# A minibinder against holo-[acyl-carrier-protein] synthase

The site on holo-[acyl-carrier-protein] synthase posed a problem of mixed chemistry. Aromatic and aliphatic side chains lay among arginines and lysines on its helices, next to a loop with exposed backbone. A binder had to cover the oily surface without stranding those polar groups away from water. All structures and changes in binding described here were computed, and none was measured.

Target sequence: MIHGVGIDIVDVKRIEQATGRWGERFLKKVFTDAEISYCYTRFAPYNSLAVRFAGKEAFVKAFQTGEAISLRDIEILVDGKTGKPAVILHGATKQAFKSNIKKGIIHVSLSHDGGSAIASVIIEDNQ

Starting minibinder, 88 residues: NDEEIDLLFDLLEDLYAVRLELSWKAAGKLPADAPFSDSFLDLLFDFFDFYDEEVEKSGEENPSEELIREIAQQYLNQVIDYYEEVMQ

Folding the sequences together gives this model.
């Protein structure tokens, strides 16, 4: 059964602006160290950061809970086996997810073009 | 300064949680031009712009922790007041 669906679109320049104004304070509040490290290995780091930001926001919309959610808890990294992005939950967000969803599967898709970053998330509850 | 910015980001995270809860309670009742979106990025820019304006009005070059928390509370009160009005 589908628990929820979320989509988000982000202007890549706004991520760049936030990074320019607040530096690591912004980055570390939103992204894990692994996400930051990966994105800055890319030719266009802000595209990579923006799609992950959009992915985190899409997850928040799909999950639809008022419980404590931190964007840093919603880690989006490329799975080394599949080469595709995957969501890894941490901290209080992971606990909230387990409390609301018995057998959850999280699907994520990321894309960017023309200065925009978009993500979609589908949360399944197979119980 | 670093302590100021660290505190603002801690307060921002609290504000985000409150705005998310309020926006979901108000779902389906919001006008198309509703302020205080549920986007963290919108909240970040909006809150810091509000904060910078209030600090400038205060004349404080190095705001105290008490002033910082007071300004954040003023912002939060505006958010709460809006959503409470919408949900009536």
């Amino acid at each position: 059964m589908i628990h929820g669906v979320g989509i988000d679109i982000v202007d890549v320049k706004r991520i760049e602006q936030a990074t320019g104004r607040w530096g690591e304070r912004f980055l570390k509040k939103v992204f894990t160290d692994a996400e930051i490290s990966y994105c800055y290995t890319r030719f266009a780091p802000y595209n990579s950061l923006a799609v992950r930001f959009a992915g985190k926001e899409a997850f928040v919309k799909a999950f639809q809970t008022g419980e404590a959610i931190s964007l840093r808890d919603i880690e989006i990294l490329v799975d080394g086996k599949t080469g595709k992005p995957a969501v890894i939950l941490h901290g209080a967000t992971k606990q909230a997810f387990k409390s609301n969803i018995k057998k959850g599967i999280i699907h994520v898709s990321l894309s960017h073009d023309g200065g925009s970053a978009i993500a979609s998330v589908i949360i399944e509850d197979n119980q | 300064n670093d302590e100021e910015i660290d505190l603002l980001f801690d307060l921002l995270e609290d504000l985000y949680a409150v705005r998310l809860e309020l926006s979901w309670k108000a779902a389906g009742k919001l006008p198309a031009d509703a302020p205080f979106s549920d986007s963290f990025l919108d909240l970040l820019f909006d809150f810091f712009d509000f904060y910078d304006e209030e600090v400038e009005k205060s004349g404080e070059e190095n705001p105290s922790e008490e002033l910082i928390r007071e300004i954040a509370q003023q912002y939060l009160n505006q958010v709460i007041d809006y959503y409470e009005e919408v949900m009536q």

Each variant was compared with the parent sequence, meaning the best design at that point.

## The second helix and the target's aromatic patch

The first variant carried tyrosine in place of Leu41 and leucine in place of Phe48, both on the binder's second helix. The modelled interaction got weaker. Leu41 had nestled among the target's Arg14, Ile15, Phe26 and Phe53. Tyrosine kept only Phe53 of these, reaching the target's Val10 and Glu57 instead, and the binder shifted. Leu48 still met the target's Trp22. The larger, more polar side chain at 41 may have fitted poorly, but neither substitution was tested alone.

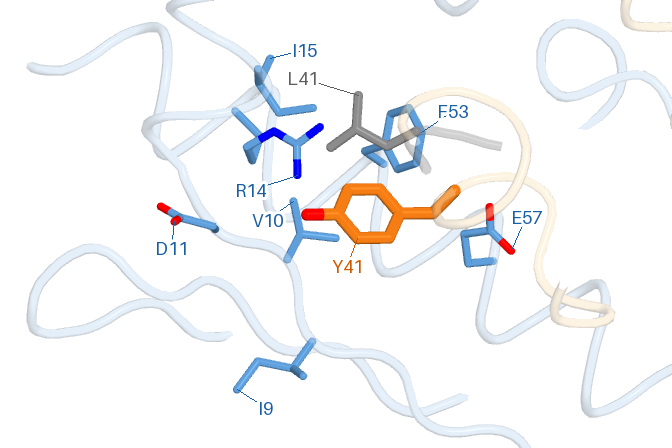
Tyrosine (new, orange) in place of Leu41 (old, gray), with target residues in blue, including Val10, Arg14, Ile15, Phe53 and Glu57. Dashes in these pictures mark polar contacts in a single prediction; only those that persist from model to model count as bonds in the text.

Leucine in place of Phe45 weakened the modelled interaction. The ring had spanned the target's Arg14, Gln17, Ala18 and Trp22, whereas leucine reached only Trp22. The salt bridge from binder Asp49 to target Arg21 also disappeared, and may have accounted for part of the cost.

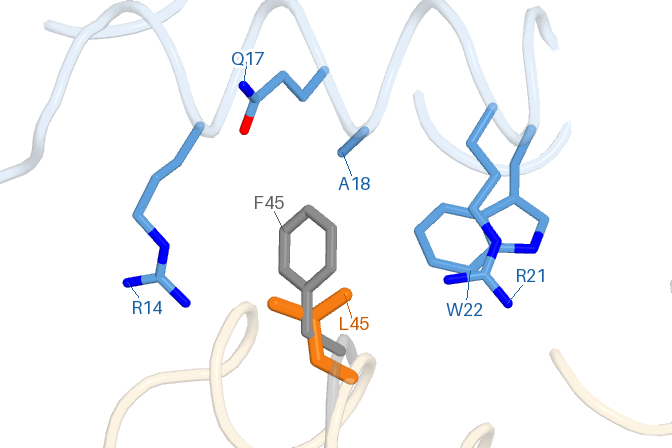
Leucine in place of Phe45, beside the target's Arg14, Gln17, Ala18, Arg21 and Trp22.

With tryptophan in place of Leu44, predicted binding was weaker. The indole kept leucine's contacts with the target's Trp22 and Phe26 and extended to Val30. However, binder Phe40 lost its own hold on that valine, and binder Tyr16 left the target's Leu71. This suggested that the added bulk crowded its neighbours.

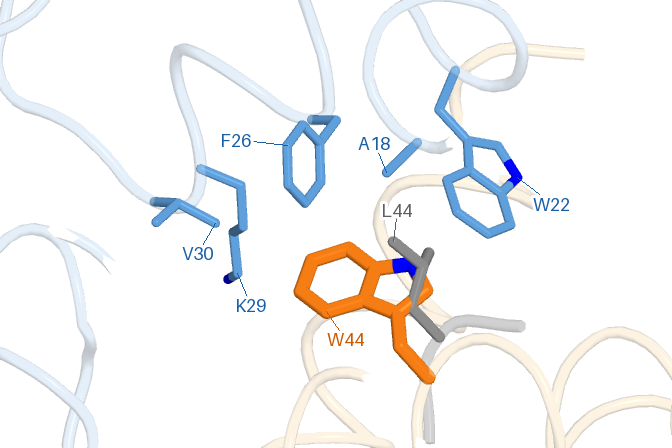
Tryptophan in place of Leu44, near the target's Trp22, Phe26 and Val30.

Serine in place of Asp38, together with tyrosine in place of Phe40, left the modelled interaction about the same. Loop position 38 only grazed the target's Glu57 with either side chain. Tyr40, like the phenylalanine, lay against the target's Val30, Phe53 and Leu71 and kept a backbone hydrogen bond to Glu57, so there seemed to be room for the hydroxyl.

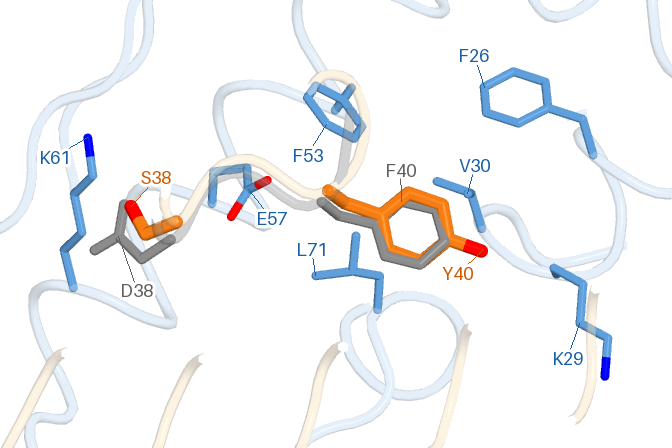
Tyrosine in place of Phe40 and serine in place of Asp38, with the target's Val30, Phe53, Glu57 and Leu71.

Phenylalanine in place of Leu41 came with tryptophan in place of Phe48, and the modelled interaction became much weaker. The local contacts did not explain it: Phe41 retained leucine's partners and added the target's Val10 and a backbone hydrogen bond to Arg14, while Trp48 stayed on the target's Trp22. On the binder's first helix, though, Phe9, Tyr16 and Leu20 lost contact with the target's Arg25, Leu71 and Val60, respectively. The enlarged side chains may have kept that helix from settling.

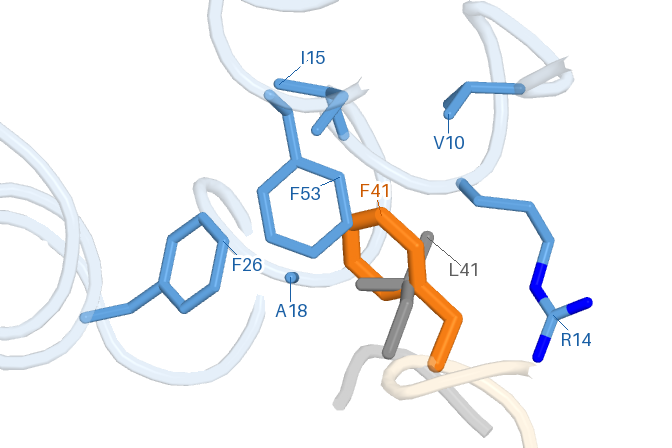
Phenylalanine in place of Leu41, among the target's Val10, Arg14, Ile15, Phe26 and Phe53.

## The first helix and the target's loop

Arginine in place of Trp24 and leucine in place of Met87 made no appreciable difference to predicted binding. Trp24 had rested on the target's Gln64 and Thr65, while arginine found no lasting partner. Position 87, on the third helix, had none before or after. The indole's contacts appeared dispensable, and the starting design remained the parent sequence.

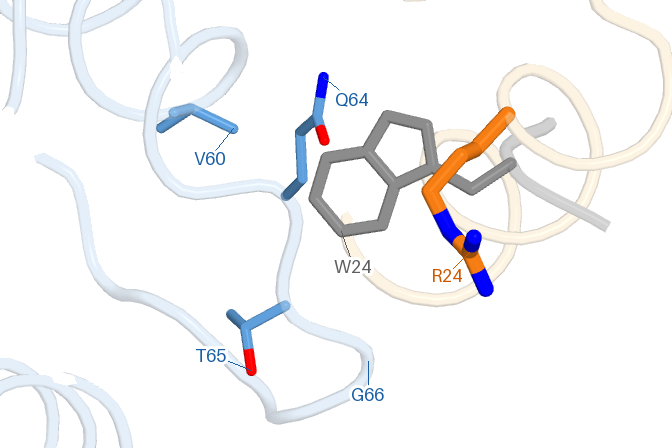
Arginine in place of Trp24, by the target's Val60, Gln64, Thr65 and Gly66.

Asparagine in place of Ala17 strengthened the modelled interaction. Alanine had made no stable contact, but asparagine touched the target's Ala68 and hydrogen-bonded to the backbone of Ile69. Binder Tyr16 and Leu20 also gained contact with that isoleucine. Loops often leave backbone groups unpaired, and a short amide probably suited this one by supplying a partner at the right distance. This variant became the parent sequence.

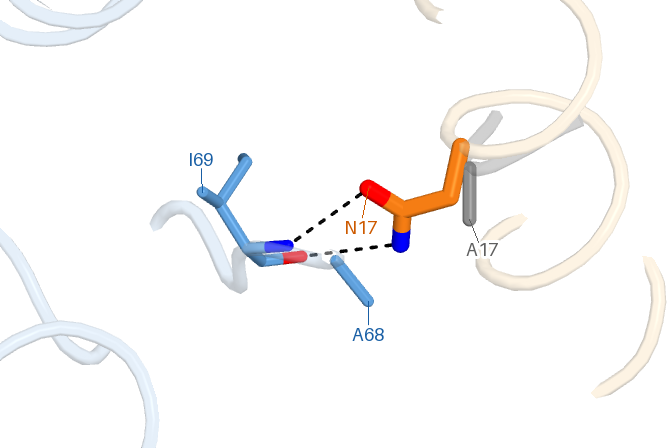
Asparagine in place of Ala17, next to the target's Ala68 and Ile69.

With asparagine in place of Arg19 and arginine in place of Glu21, the modelled interaction got stronger. Position 19 had no steady contact in either form. The binder's new Arg21 reached the target's Gly66, where glutamate had found no partner. Binder Glu13 and Trp24 gained packing against the target's Ser70 and Val60, respectively, although binder Leu20 let go of target Ile69. Wider coverage of the loop was a plausible cause, but the substitutions were not separated. Both were carried forward.

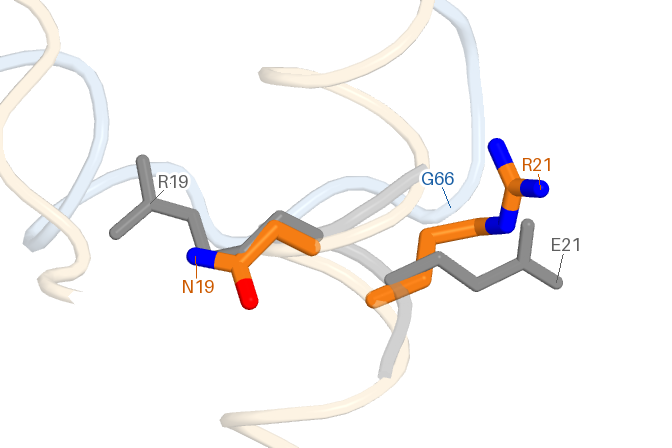
Arginine in place of Glu21 and asparagine in place of Arg19, with the target's Gly66.

## Across both contact helices

Glutamine in place of Ile5, paired with valine in place of Phe45, left predicted binding essentially unchanged. Gln5 leaned on the target's Arg25 as isoleucine had. Valine kept the target's Trp22 but gave up Arg14, Gln17 and Ala18. Leucine had lost the same packing, so that loss alone seemed insufficient to explain its result. Here the bridge from binder Asp49 to target Arg21 survived.

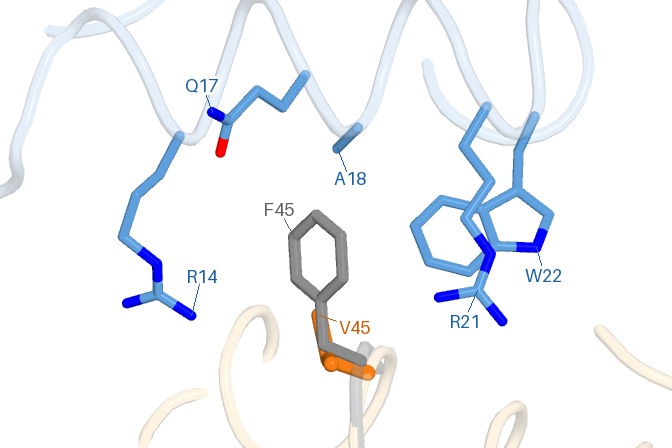
Valine in place of Phe45, facing the target's Arg14, Gln17, Ala18, Arg21 and Trp22.

Methionine in place of Phe40 had little effect on the modelled interaction. Contacts with the target's Val30 and Phe53 lapsed, while packing on Leu71 and the backbone hydrogen bond to Glu57 persisted. A flexible hydrophobic chain could apparently stand in for the ring.

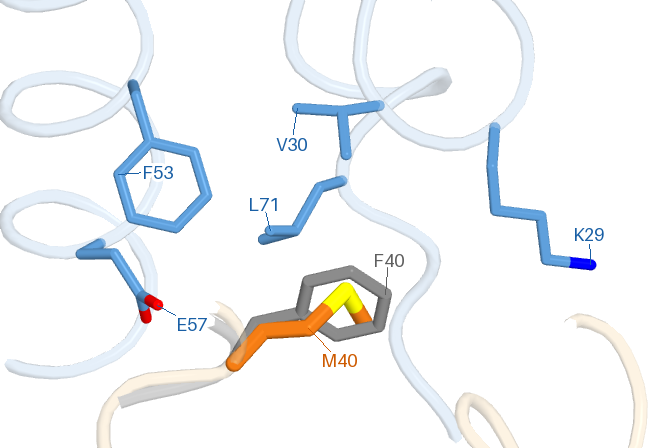
Methionine in place of Phe40, near the target's Val30, Phe53, Glu57 and Leu71.

With tryptophan in place of Phe9, computed binding held level. Either ring lay against the target's Trp22, Arg25, Phe26 and Lys29, a surface of aromatic faces and the hydrocarbon stems of basic side chains. The larger ring found no new partner, and the binder's Asp2, Asp6 and Glu13 lost some packing nearby.

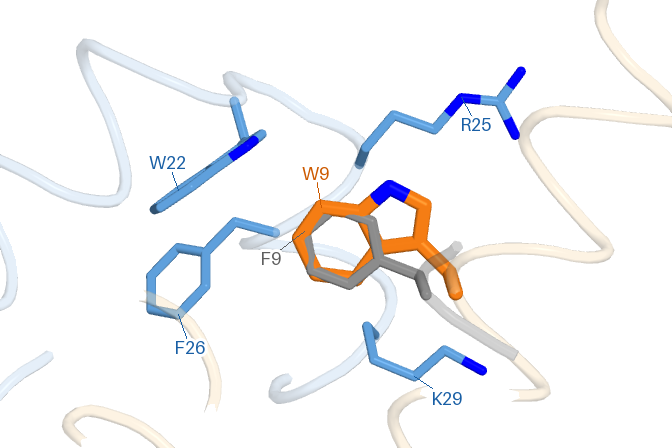
Tryptophan in place of Phe9, against the target's Trp22, Arg25, Phe26 and Lys29.

Another variant had asparagine in place of Asp6 and glutamine in place of Leu44. Its modelled interaction was about as strong as that of the parent sequence. Neutral Asn6 gave up the salt bridge to the target's Arg25 and merely brushed it, while Gln44 kept leucine's contacts with the target's Trp22 and Phe26. Unless the effects cancelled, neither that bridge nor a strongly hydrophobic residue at 44 was essential.

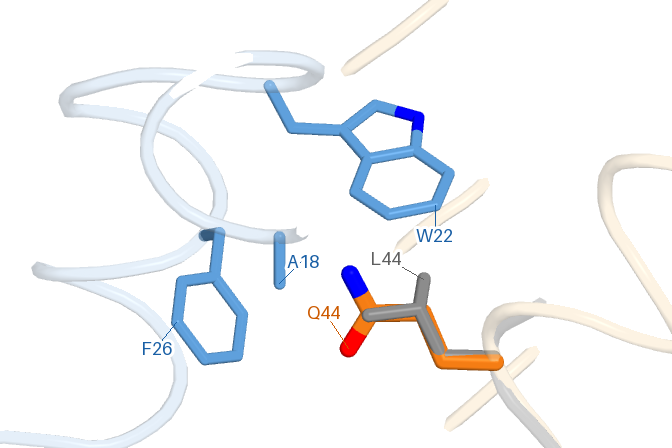
Glutamine in place of Leu44, beside the target's Ala18, Trp22 and Phe26.

Arginine in place of Trp24, this time with lysine in place of Glu70, did not noticeably alter predicted binding. Tryptophan had covered the target's Val60 and Gln64 in this parent sequence. Arginine kept Gln64 and hydrogen-bonded to the backbone of the target's Thr65, perhaps an even exchange of packing for a polar bond. Binder position 70, on the third helix, stayed out of the interface.

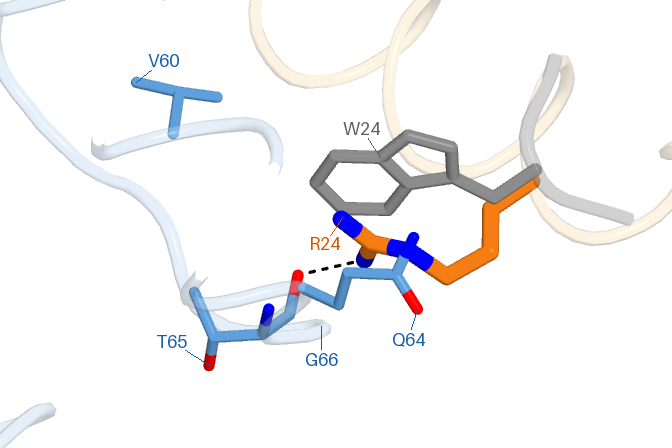
Arginine in place of Trp24, alongside the target's Val60, Gln64, Thr65 and Gly66.

Histidine in place of Glu13 and tyrosine in place of Phe48 made the modelled interaction weaker. Glu13 had formed a salt bridge with the target's Lys29 and a hydrogen bond with its Ser70. Histidine, usually uncharged, retained only packing against the serine. Tyr48 still touched the target's Trp22, while binder Phe9 lost target Arg25. Removing the carboxylate was a possible cause, yet the same polar bonds had vanished without penalty in the variant with Ser38 and Tyr40. Position 48 could also have been responsible.

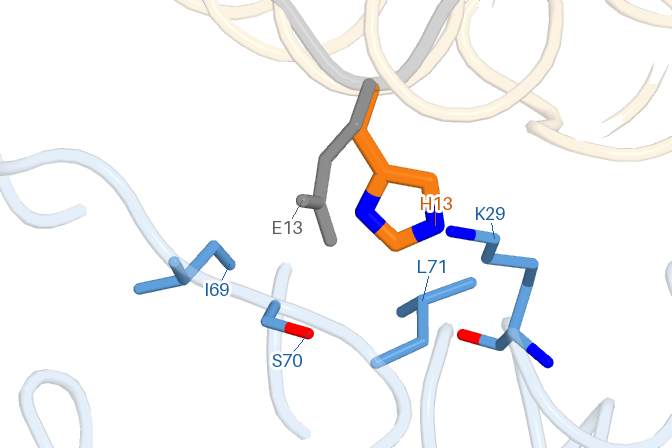
Histidine in place of Glu13, with the target's Lys29, Ile69, Ser70 and Leu71.

Valine in place of Phe45, now alone, left the modelled interaction much as it was. The ring's broad packing gave way to glancing contact with the target's Arg14, Arg21 and Trp22, so this parent sequence did not seem to need it. The contrast with leucine might have reflected side-chain shape, the retained salt bridge from binder Asp49, or the different parent sequence.

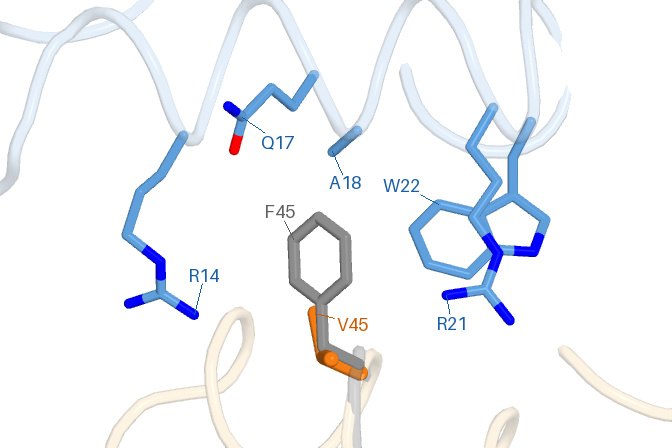
Valine in place of Phe45, near the target's Arg14, Arg21 and Trp22.

Isoleucine in place of Leu15 and alanine in place of Leu44 gave a stronger modelled interaction. Position 15 made no lasting target contact either way, and Ala44 kept the target's Trp22 while losing Phe26, so the contacts did not explain the gain. Relief of crowding at 44 would have fitted the results with tryptophan and glutamine, but an effect of Ile15 within the binder could not be excluded. Both substitutions were kept.

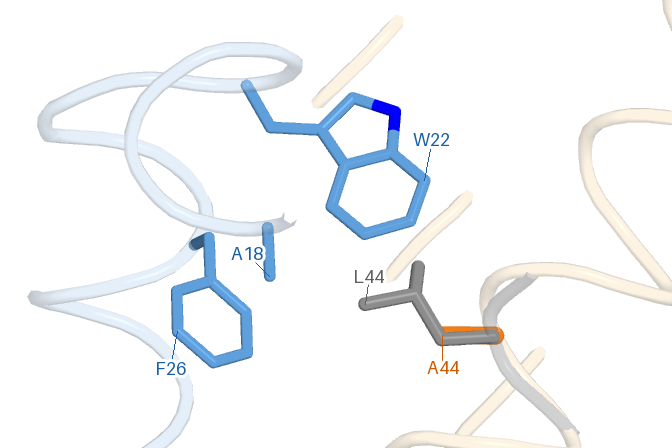
Alanine in place of Leu44, by the target's Ala18, Trp22 and Phe26.

## The whole interface

That last variant was the best overall, with a modelled interaction much stronger than at the start and a confidently predicted interface. It differed from the starting binder by Ile15, Asn17, Asn19, Arg21 and Ala44.

Final sequence: NDEEIDLLFDLLEDIYNVNLRLSWKAAGKLPADAPFSDSFLDLAFDFFDFYDEEVEKSGEENPSEELIREIAQQYLNQVIDYYEEVMQ

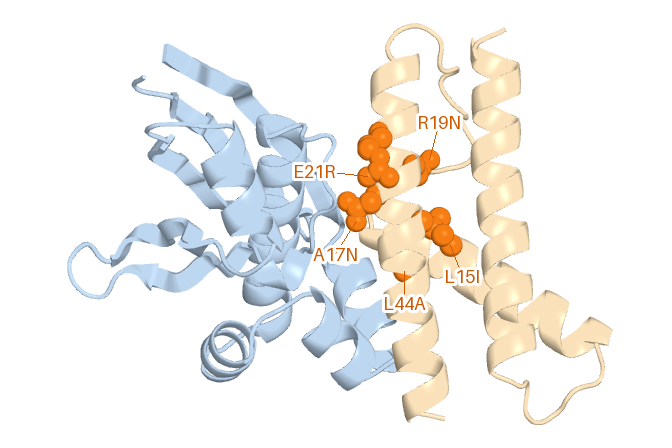
The final complex, with the target pale blue, the binder pale orange and side chains that differ from the start as orange spheres.

The predictions favored a hydrophobic centre of moderate bulk over the target's Trp22, Phe26, Phe53 and Leu71. On the binder, this meant an aromatic ring at 9, a ring or methionine at 40, leucine at 41 and phenylalanine at 48. Larger rings at 41 and replacements at 48 appeared only in weaker variants, though always in combination. Position 44 did best as alanine, alongside Ile15, and tryptophan there was a substitution to avoid. Position 45 accepted phenylalanine or valine, while leucine fared worse in the starting design.

Around that centre, the favored design kept acidic side chains facing the target's Arg14, Arg21, Arg25 and Lys29, with binder Glu13 safer to retain than Asp6. Along the target's loop, binder position 24 tolerated tryptophan or arginine, and arginine at 21 was favored together with asparagine at 19. The clearest predicted gain from a single substitution came from asparagine at 17, a short polar side chain able to hydrogen-bond to the loop's backbone.